Client: My target is a DUF1499 domain-containing protein from Jeotgalibacillus: MNLSDRLQNGKLLPLEDKPNNVSTQTDDTKKKLDPLPYRGSKEDSKKRLKSILESMDKVVIKNENDSMIYAIETSSFFKFKDDIDFLFSDEEQVIHFRSASRVGHSDLGVNKKRMETIRRLYMEEM

The starting binder is a nanobody, numbered sequentially along its chain: EVQLVESGGGLVQAGGSLGLSCSASGLIVGLAFFGWYRQAPGKQREFVARIEDTGRTNYADTVKGRFTISRDNAKNTVYLQMNSLKPEDTAVYYCSSLQIGAGFYWGQGTLVTVSS

In silico complex, binder last:
Amino acid sequence: MNLSDRLQNGKLLPLEDKPNNVSTQTDDTKKKLDPLPYRGSKEDSKKRLKSILESMDKVVIKNENDSMIYAIETSSFFKFKDDIDFLFSDEEQVIHFRSASRVGHSDLGVNKKRMETIRRLYMEEM
Amino acid sequence: EVQLVESGGGLVQAGGSLGLSCSASGLIVGLAFFGWYRQAPGKQREFVARIEDTGRTNYADTVKGRFTISRDNAKNTVYLQMNSLKPEDTAVYYCSSLQIGAGFYWGQGTLVTVSS
Repeated sequence: MNLSDRLQNGKLLPLEDKPNNVSTQTDDTKKKLDPLPYRGSKEDSKKRLKSILESMDKVVIKNENDSMIYAIETSSFFKFKDDIDFLFSDEEQVIHFRSASRVGHSDLGVNKKRMETIRRLYMEEM
Repeated sequence: EVQLVESGGGLVQAGGSLGLSCSASGLIVGLAFFGWYRQAPGKQREFVARIEDTGRTNYADTVKGRFTISRDNAKNTVYLQMNSLKPEDTAVYYCSSLQIGAGFYWGQGTLVTVSS
């Protein structure tokens, strides 16, 4: 799977007109979230984020490169898949993200809640 | 609403010093991440310096040792002290802020010209 397919014009893919997706790179204010600031270097920030993703039970990192991480969360019983994309922007010193369900119309807030959990863990000091 | 206003730009000779200020309203400086960026004519905007909510600082390699980012929480202001200036430091300098829940914002910029 090619990470360039997860981008459009150097940005994360636009959102679908459904309530089951959120992004830091969208004009839809109802689905827009703030990006994660870098903590330390880009490399420090990427290591921090990967540690969090690896701690999440149903989340699997599927691919990554210098500027991107692509992960999937899959439910155990119904096999629903949510795509989770991260784009590291050296120009802005932030991590952009997009979290979207593959099927259905409503996700009952799951994509937003997932990203809020990741943000909380990412922003915590240990 | 968040507003960022840069000041302190101007003309300075190579080897000189200049201090920039970024006054913030609509957020609390000590709870936000702040950055300085610059854009020379015909070039992409590039990162210069960042100060994290914790006070940790980060610098681009091209300015390390010459530039210092700092903040004054009582004045709600972020600073960039630029020493040993070079003609290649000529650019419009922008302040940026990110505070989770308050958003990601940019100032309008202040021009710095370094002459030889």

Where does it sit?

Consultant: Mostly on target loops, at Asp34 to Gly40 and around Glu92, with Gln93 and Val94 on a strand and Arg119 and Met123 on a helix. The structures and every gain or loss in binding are computed predictions, unconfirmed by measurement. In each round, the changed residues are the binder's and the partners they touch are the target's.

Client: Round 1 is F33M and I100Y. Phe33 rests against Pro37, Arg39 and Met123, and Ile100 against Arg119. What happens?

Consultant: The variant is a far poorer predicted binder, with no reliable placement on the target. Methionine may not replace the ring's broad contact, but either change could be responsible.

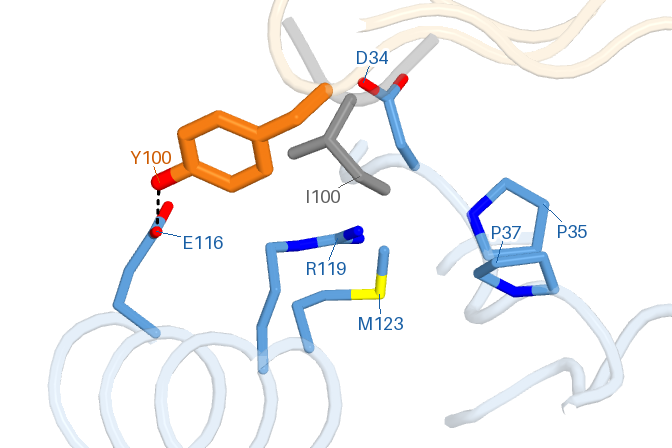
I100Y near target Asp34 and Arg119, with the old side chain gray, the new one orange and target residues blue. Only one of the repeated predictions is pictured each time, with dashes for its possible hydrogen bonds; the description keeps to bonds found in a majority of the models.

Client: Round 2 tries E52T and T54W in CDR2. Glu52 forms a salt bridge with Arg39 and a hydrogen bond to the Gly40 backbone, while Thr54 grazes Arg39 and Glu125.

Consultant: It underperforms badly in silico, and its position is uncertain. Losing the charge pair or adding tryptophan's bulk could explain that.

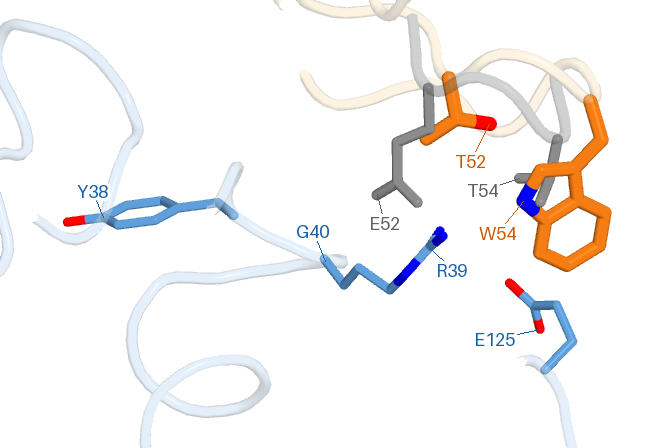
E52T and T54W laid onto the earlier pose, near target Arg39 and Glu125.

Client: Round 3 combines F33I, R56S and I100F. Besides the packing at 33 and 100, that involves Arg56's salt bridge to Asp44.

Consultant: It is far inferior by the score. No dependable complex emerges, so altered packing cannot be separated from the missing charge.

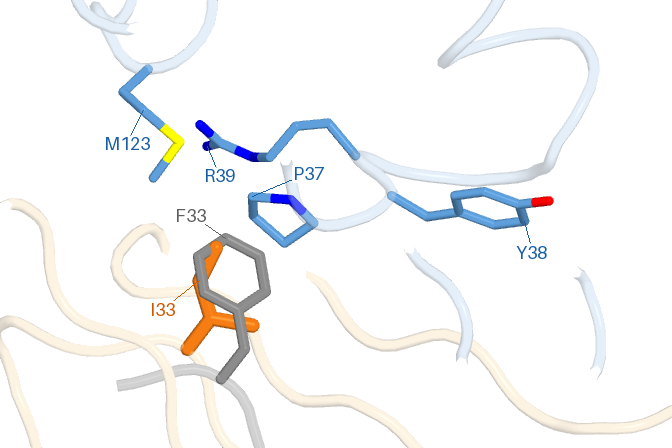
F33I beside target Pro37, Arg39 and Met123.

Client: Round 4 makes E52D, I100V and F104E. The first two positions meet Arg39 and Arg119 respectively, and Phe104 in CDR3 lies against Glu92 and Val94.

Consultant: Predicted binding is much poorer, without a settled pose. Two side chains shorten, and a glutamate at 104 might repel target Glu92.

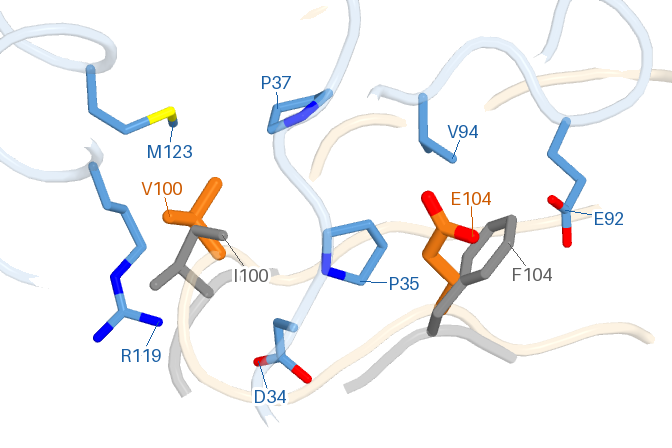
F104E and I100V laid onto the earlier pose, near target Glu92, Val94 and Arg119.

Client: Round 5 pairs R50K with I100Y. Arg50 hydrogen-bonds to Gln93 and the Gly40 backbone, and Ile100 touches Arg119.

Consultant: This outperforms the start in silico and becomes the best design so far, so both changes carry forward. Lys50 keeps the same hydrogen bonds, while Tyr100 reaches Asp34 as well as Arg119. The ring's wider surface plausibly helps, though neither change is isolated. It also shifts suspicion in round 1 toward F33M.

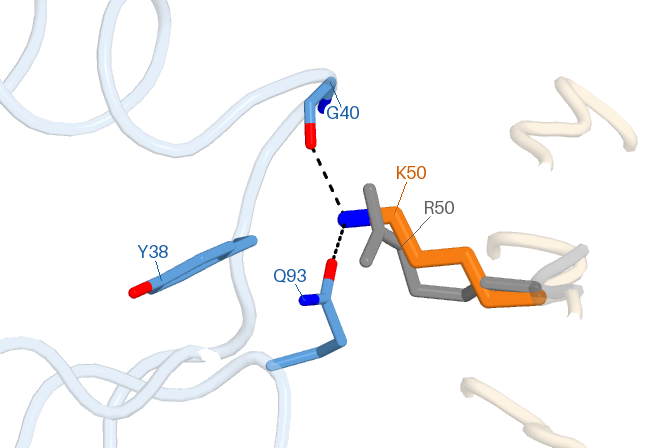
R50K beside target Tyr38, Gly40 and Gln93.

Client: Round 6 applies F33D, K50E and Y100Q, at the contacts with Pro37, Gly40 and Arg119 respectively.

Consultant: It is far inferior to the best design so far by the score, and cannot be placed reliably. Two rings disappear, and glutamate cannot donate lysine's hydrogen bonds; all may matter.

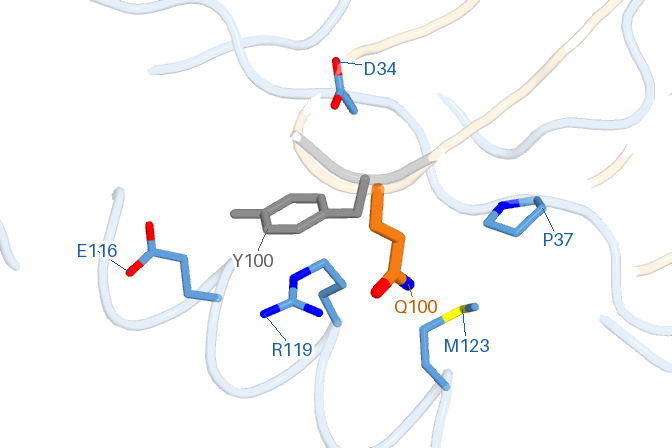
Y100Q laid onto the earlier pose, near target Asp34 and Arg119.

Client: Round 7 has F33I, E52L and L98M. Phe33 and Glu52 share Arg39, and Leu98 in CDR3 sits against Pro35 and Pro37.

Consultant: That gives a much poorer predicted binder with no clear docking. Hydrophobic character alone seems insufficient here, perhaps because shape and polar partners also count.

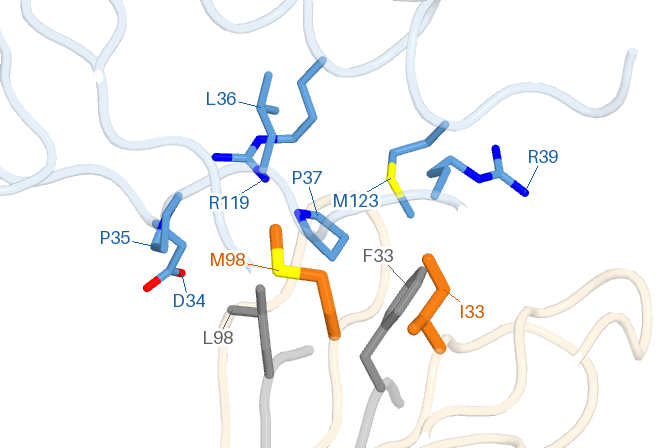
L98M and F33I near target Pro35, Pro37 and Arg39.

Client: Round 8 brings K50R, L98Q and G103L. Lys50 bonds to Gly40 and Gln93, Leu98 covers the prolines, and Gly103's backbone hydrogen-bonds to Asp34.

Consultant: It underperforms heavily in silico, leaving no trustworthy pose. The start accommodates Arg50, so I suspect the polar glutamine beside the prolines, or crowding where glycine was.

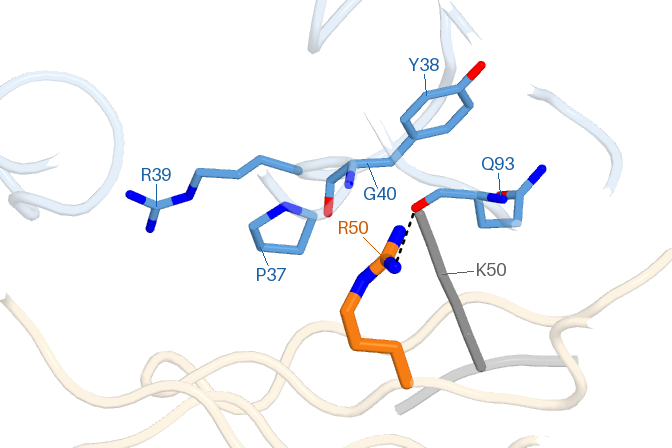
K50R beside target Gly40 and Gln93.

Client: What about round 9, with F33Y, E52D and A102V? Phe33 and Glu52 contact Arg39, and Ala102 only brushes Asp34.

Consultant: By the score it is far inferior, and its placement is unresolved. These are conservative changes, so an added hydroxyl, a shorter acid or a branched side chain may be enough to spoil the fit.

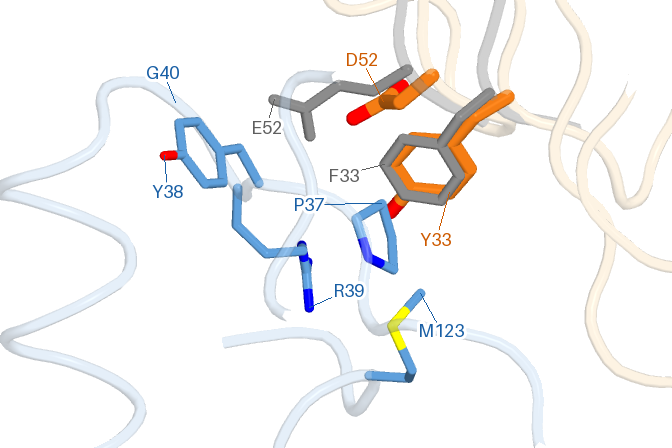
F33Y and E52D near target Pro37, Arg39 and Gly40.

Client: Round 10 uses F33R, E52N and L98F, all facing the target's Pro35 to Gly40 stretch.

Consultant: It is a far poorer predicted binder, lacking a credible pose. Adding a positive charge and removing a negative one beside target Arg39 is probably unfavorable.

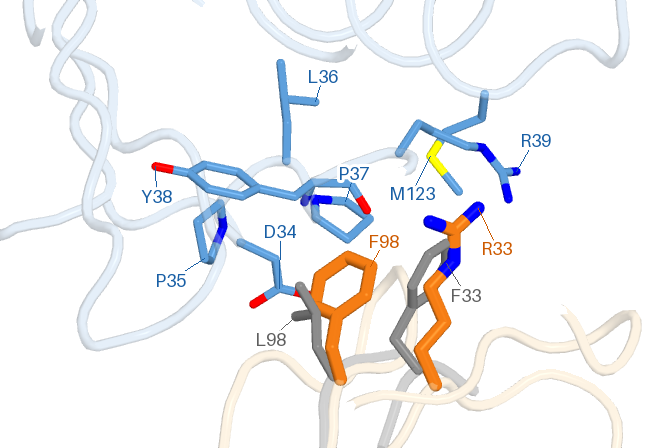
F33R and L98F laid onto the earlier pose, near target Pro35, Pro37 and Arg39.

Client: Round 11 is D53E, Y100R and F104L. Asp53 pairs with Arg39, Tyr100 meets Asp34 and Arg119, and Phe104 touches Pro35, Glu92 and Val94.

Consultant: The variant underperforms greatly in silico, with no dependable contacts to inspect. Arg100 could repel target Arg119, and CDR3 loses two aromatic surfaces.

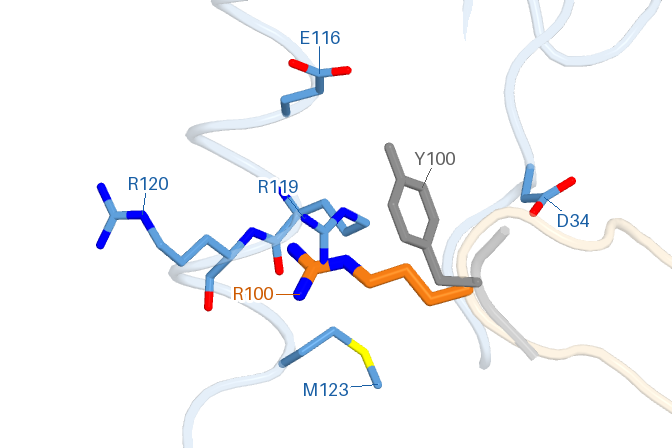
Y100R laid onto the earlier pose, near target Arg119 and Arg120.

Client: Round 12 pairs F33M with F104Y. Phe33 spans Pro37, Arg39 and Met123; Phe104 spans Pro35, Glu92 and Val94.

Consultant: It is far inferior by the score. Met33 retains only Pro37. Tyr104 keeps Pro35 and hydrogen-bonds to Glu92, but leaves Val94. Binder Tyr37 also loses target Gln93, and binder Gly101 its bond to target Asp34. Thinner packing is a likely cause.

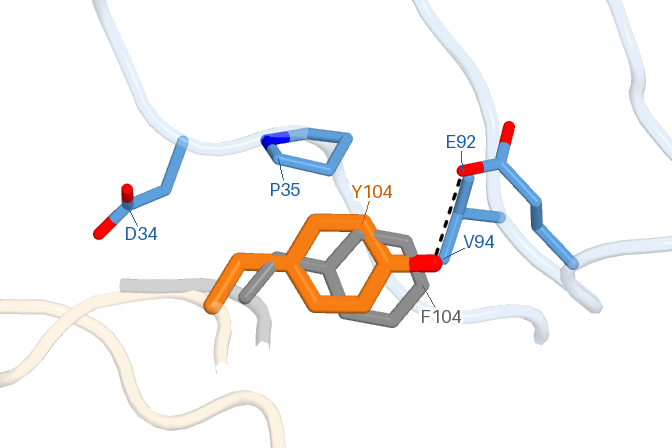
F104Y beside target Pro35, Glu92 and Val94.

Client: Round 13 combines K50T, T54K and F104Y. Lys50 bonds to Gly40 and Gln93, Thr54 skims Arg39 and Glu125, and Phe104 sits as before.

Consultant: Predicted binding is much poorer. Thr50 touches Gln93 without either hydrogen bond, Lys54 finds no lasting partner, and Tyr104 again bonds to Glu92. Binder Arg45 gains contact with target Glu91, but binder Asp53 loses its salt bridge to target Arg39. Threonine may be too short to hold CDR2 in place.

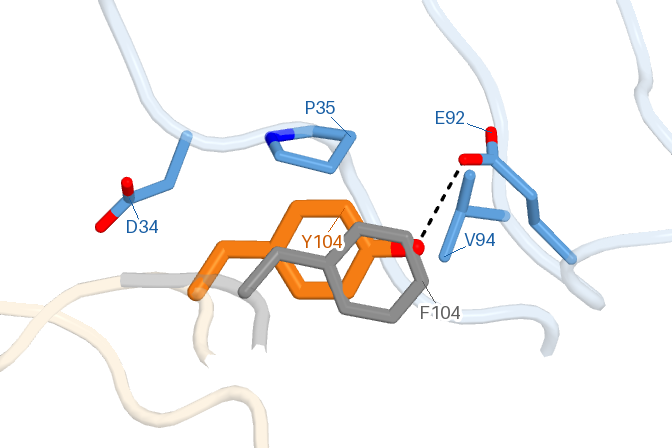
F104Y near target Asp34, Pro35 and Glu92.

Client: Round 14 tries N58S and G103K. Asn58 lies against Gly40, and Gly103 has that backbone bond to Asp34.

Consultant: It underperforms by a wide margin in silico, and no firm pose results. As in round 8, a large side chain replaces Gly103 and might distort CDR3, though N58S could contribute.

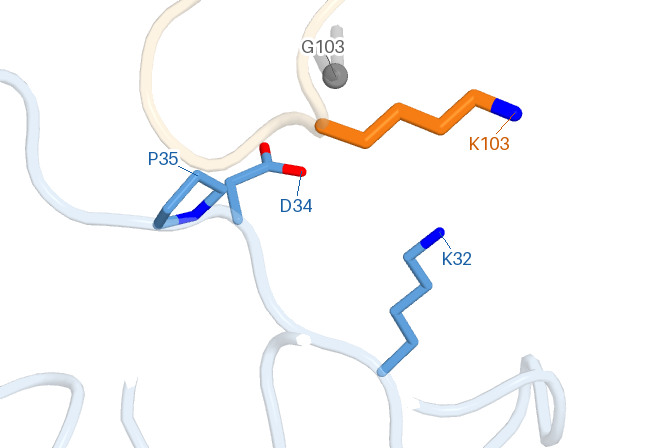
G103K laid onto the earlier pose, near target Lys32 and Asp34.

Client: Round 15 makes F33S, T54I and Q99L. Phe33 covers the Pro37 patch, whereas Thr54 hardly reaches Arg39 and Glu125, and Gln99 just grazes Asp34.

Consultant: This is a far poorer predicted binder, with uncertain placement. Shrinking Phe33 to serine is the likeliest cause, since the other positions offer little contact.

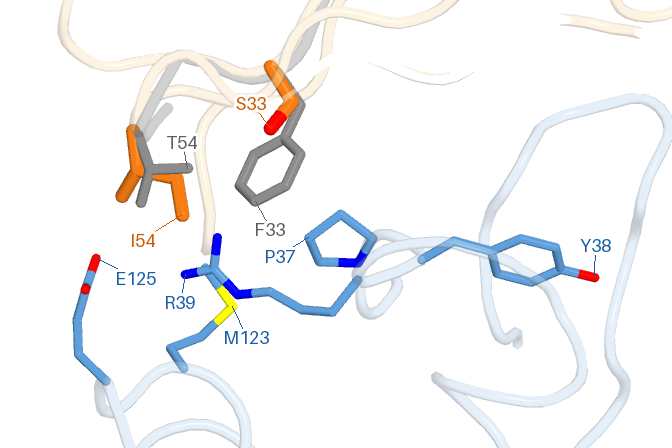
F33S and T54I laid onto the earlier pose, near target Pro37, Arg39 and Glu125.

Client: Round 16 brings R56Q, L98Y and F104Y. Arg56 pairs with Asp44, Leu98 meets Pro35 and Pro37, and Phe104 meets Pro35, Glu92 and Val94.

Consultant: It is superior by the score, and all three changes enter the best design so far. Gln56 gives up the salt bridge and only brushes Gly40. Tyr98 lies against Pro37 and Met123 and hydrogen-bonds to Arg119. Tyr104 rests on Asp34 and Pro35, bonding to the Pro35 backbone.

Elsewhere, binder Tyr100 gains target Arg120 and Met123, and binder Lys50 bonds to the backbone of target Tyr38. Binder Lys50 and Tyr37 both release target Gln93. The tyrosines probably suit this surface by combining flat packing with hydrogen bonds. No single change earns the credit, and F104Y also appears in two much poorer variants.

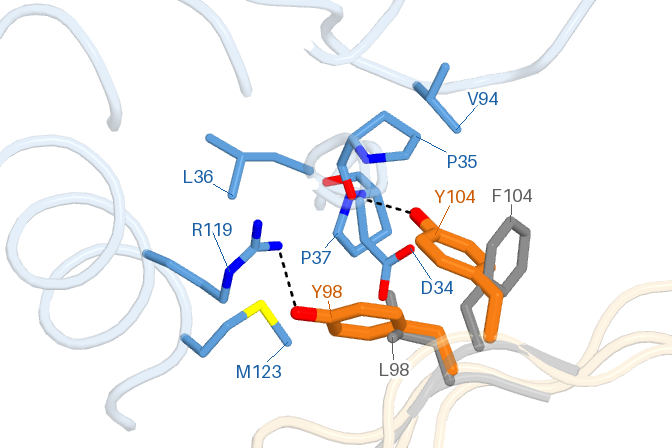
F104Y and L98Y, with the old binder laid onto the new pose, near target Pro35, Pro37 and Arg119.

Client: Round 17 is E52V and Y98F. Glu52 now touches Arg39 and bonds to the Gly40 backbone, while Tyr98 contacts Pro37, Met123 and Arg119.

Consultant: It underperforms sharply in silico and has no convincing pose. Both changes remove hydrogen-bonding groups, so either could be the cause.

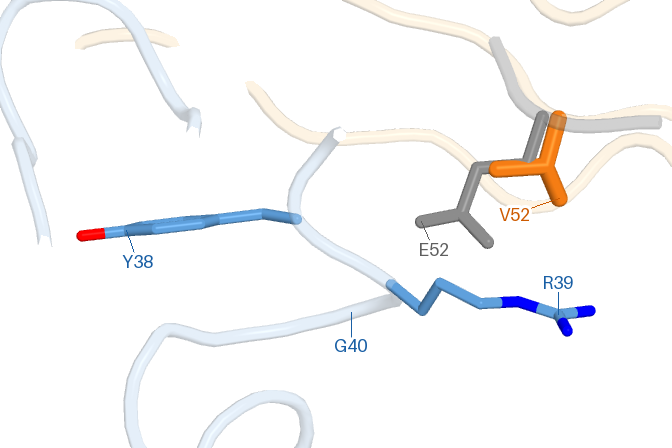
E52V laid onto the earlier pose, near target Arg39 and Gly40.

Client: Round 18 pairs F33M with Y98L. Both existing rings touch Pro37 and Met123.

Consultant: It is far inferior by the score, with its position unresolved. Removing both rings probably leaves that hydrophobic patch poorly covered.

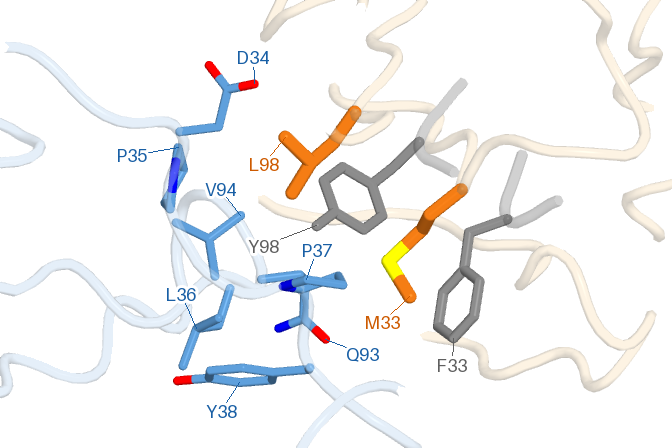
Y98L and F33M, with target Pro35, Pro37 and Tyr38.

Client: Which design comes out best overall?

Consultant: The one from round 16, a far better predicted binder than the start, with a confidently modelled interface. It carries R50K, R56Q, L98Y, I100Y and F104Y: EVQLVESGGGLVQAGGSLGLSCSASGLIVGLAFFGWYRQAPGKQREFVAKIEDTGQTNYADTVKGRFTISRDNAKNTVYLQMNSLKPEDTAVYYCSSYQYGAGYYWGQGTLVTVSS

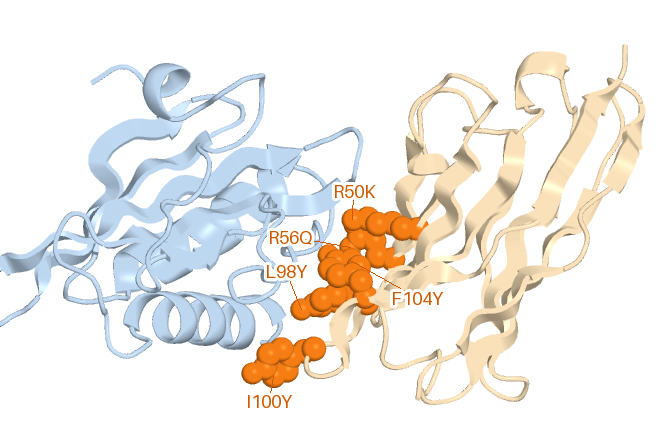
The final complex, with the target pale blue, the binder pale orange and side chains that differ from the start as orange spheres.

Client: So what does this target want from a binder?

Consultant: The predictions favor aromatic rings over its prolines and neighboring helix. Binder Phe33 covers target Pro37, Arg39 and Met123, and every variant replacing it fares far worse. Binder tyrosines at 98, 100 and 104 extend that coverage from target Asp34 and Pro35 to Arg119 and Arg120.

They also favor long polar side chains, binder Lys50 and Glu52, reaching the target backbone around Gly40. Framework Tyr37 and Phe47 meet target Glu92 and Gln93, though neither is varied. The salt bridge from binder Arg56 appears dispensable, and binder Asp53 ends near target Glu125, a possible repulsion.

Because the changes come in groups, these preferences are inferences. They suggest avoiding lost rings, shorter or nonpolar side chains at 50 and 52, bulk at binder Gly103, and like charges facing target Arg39, Glu92 or Arg119.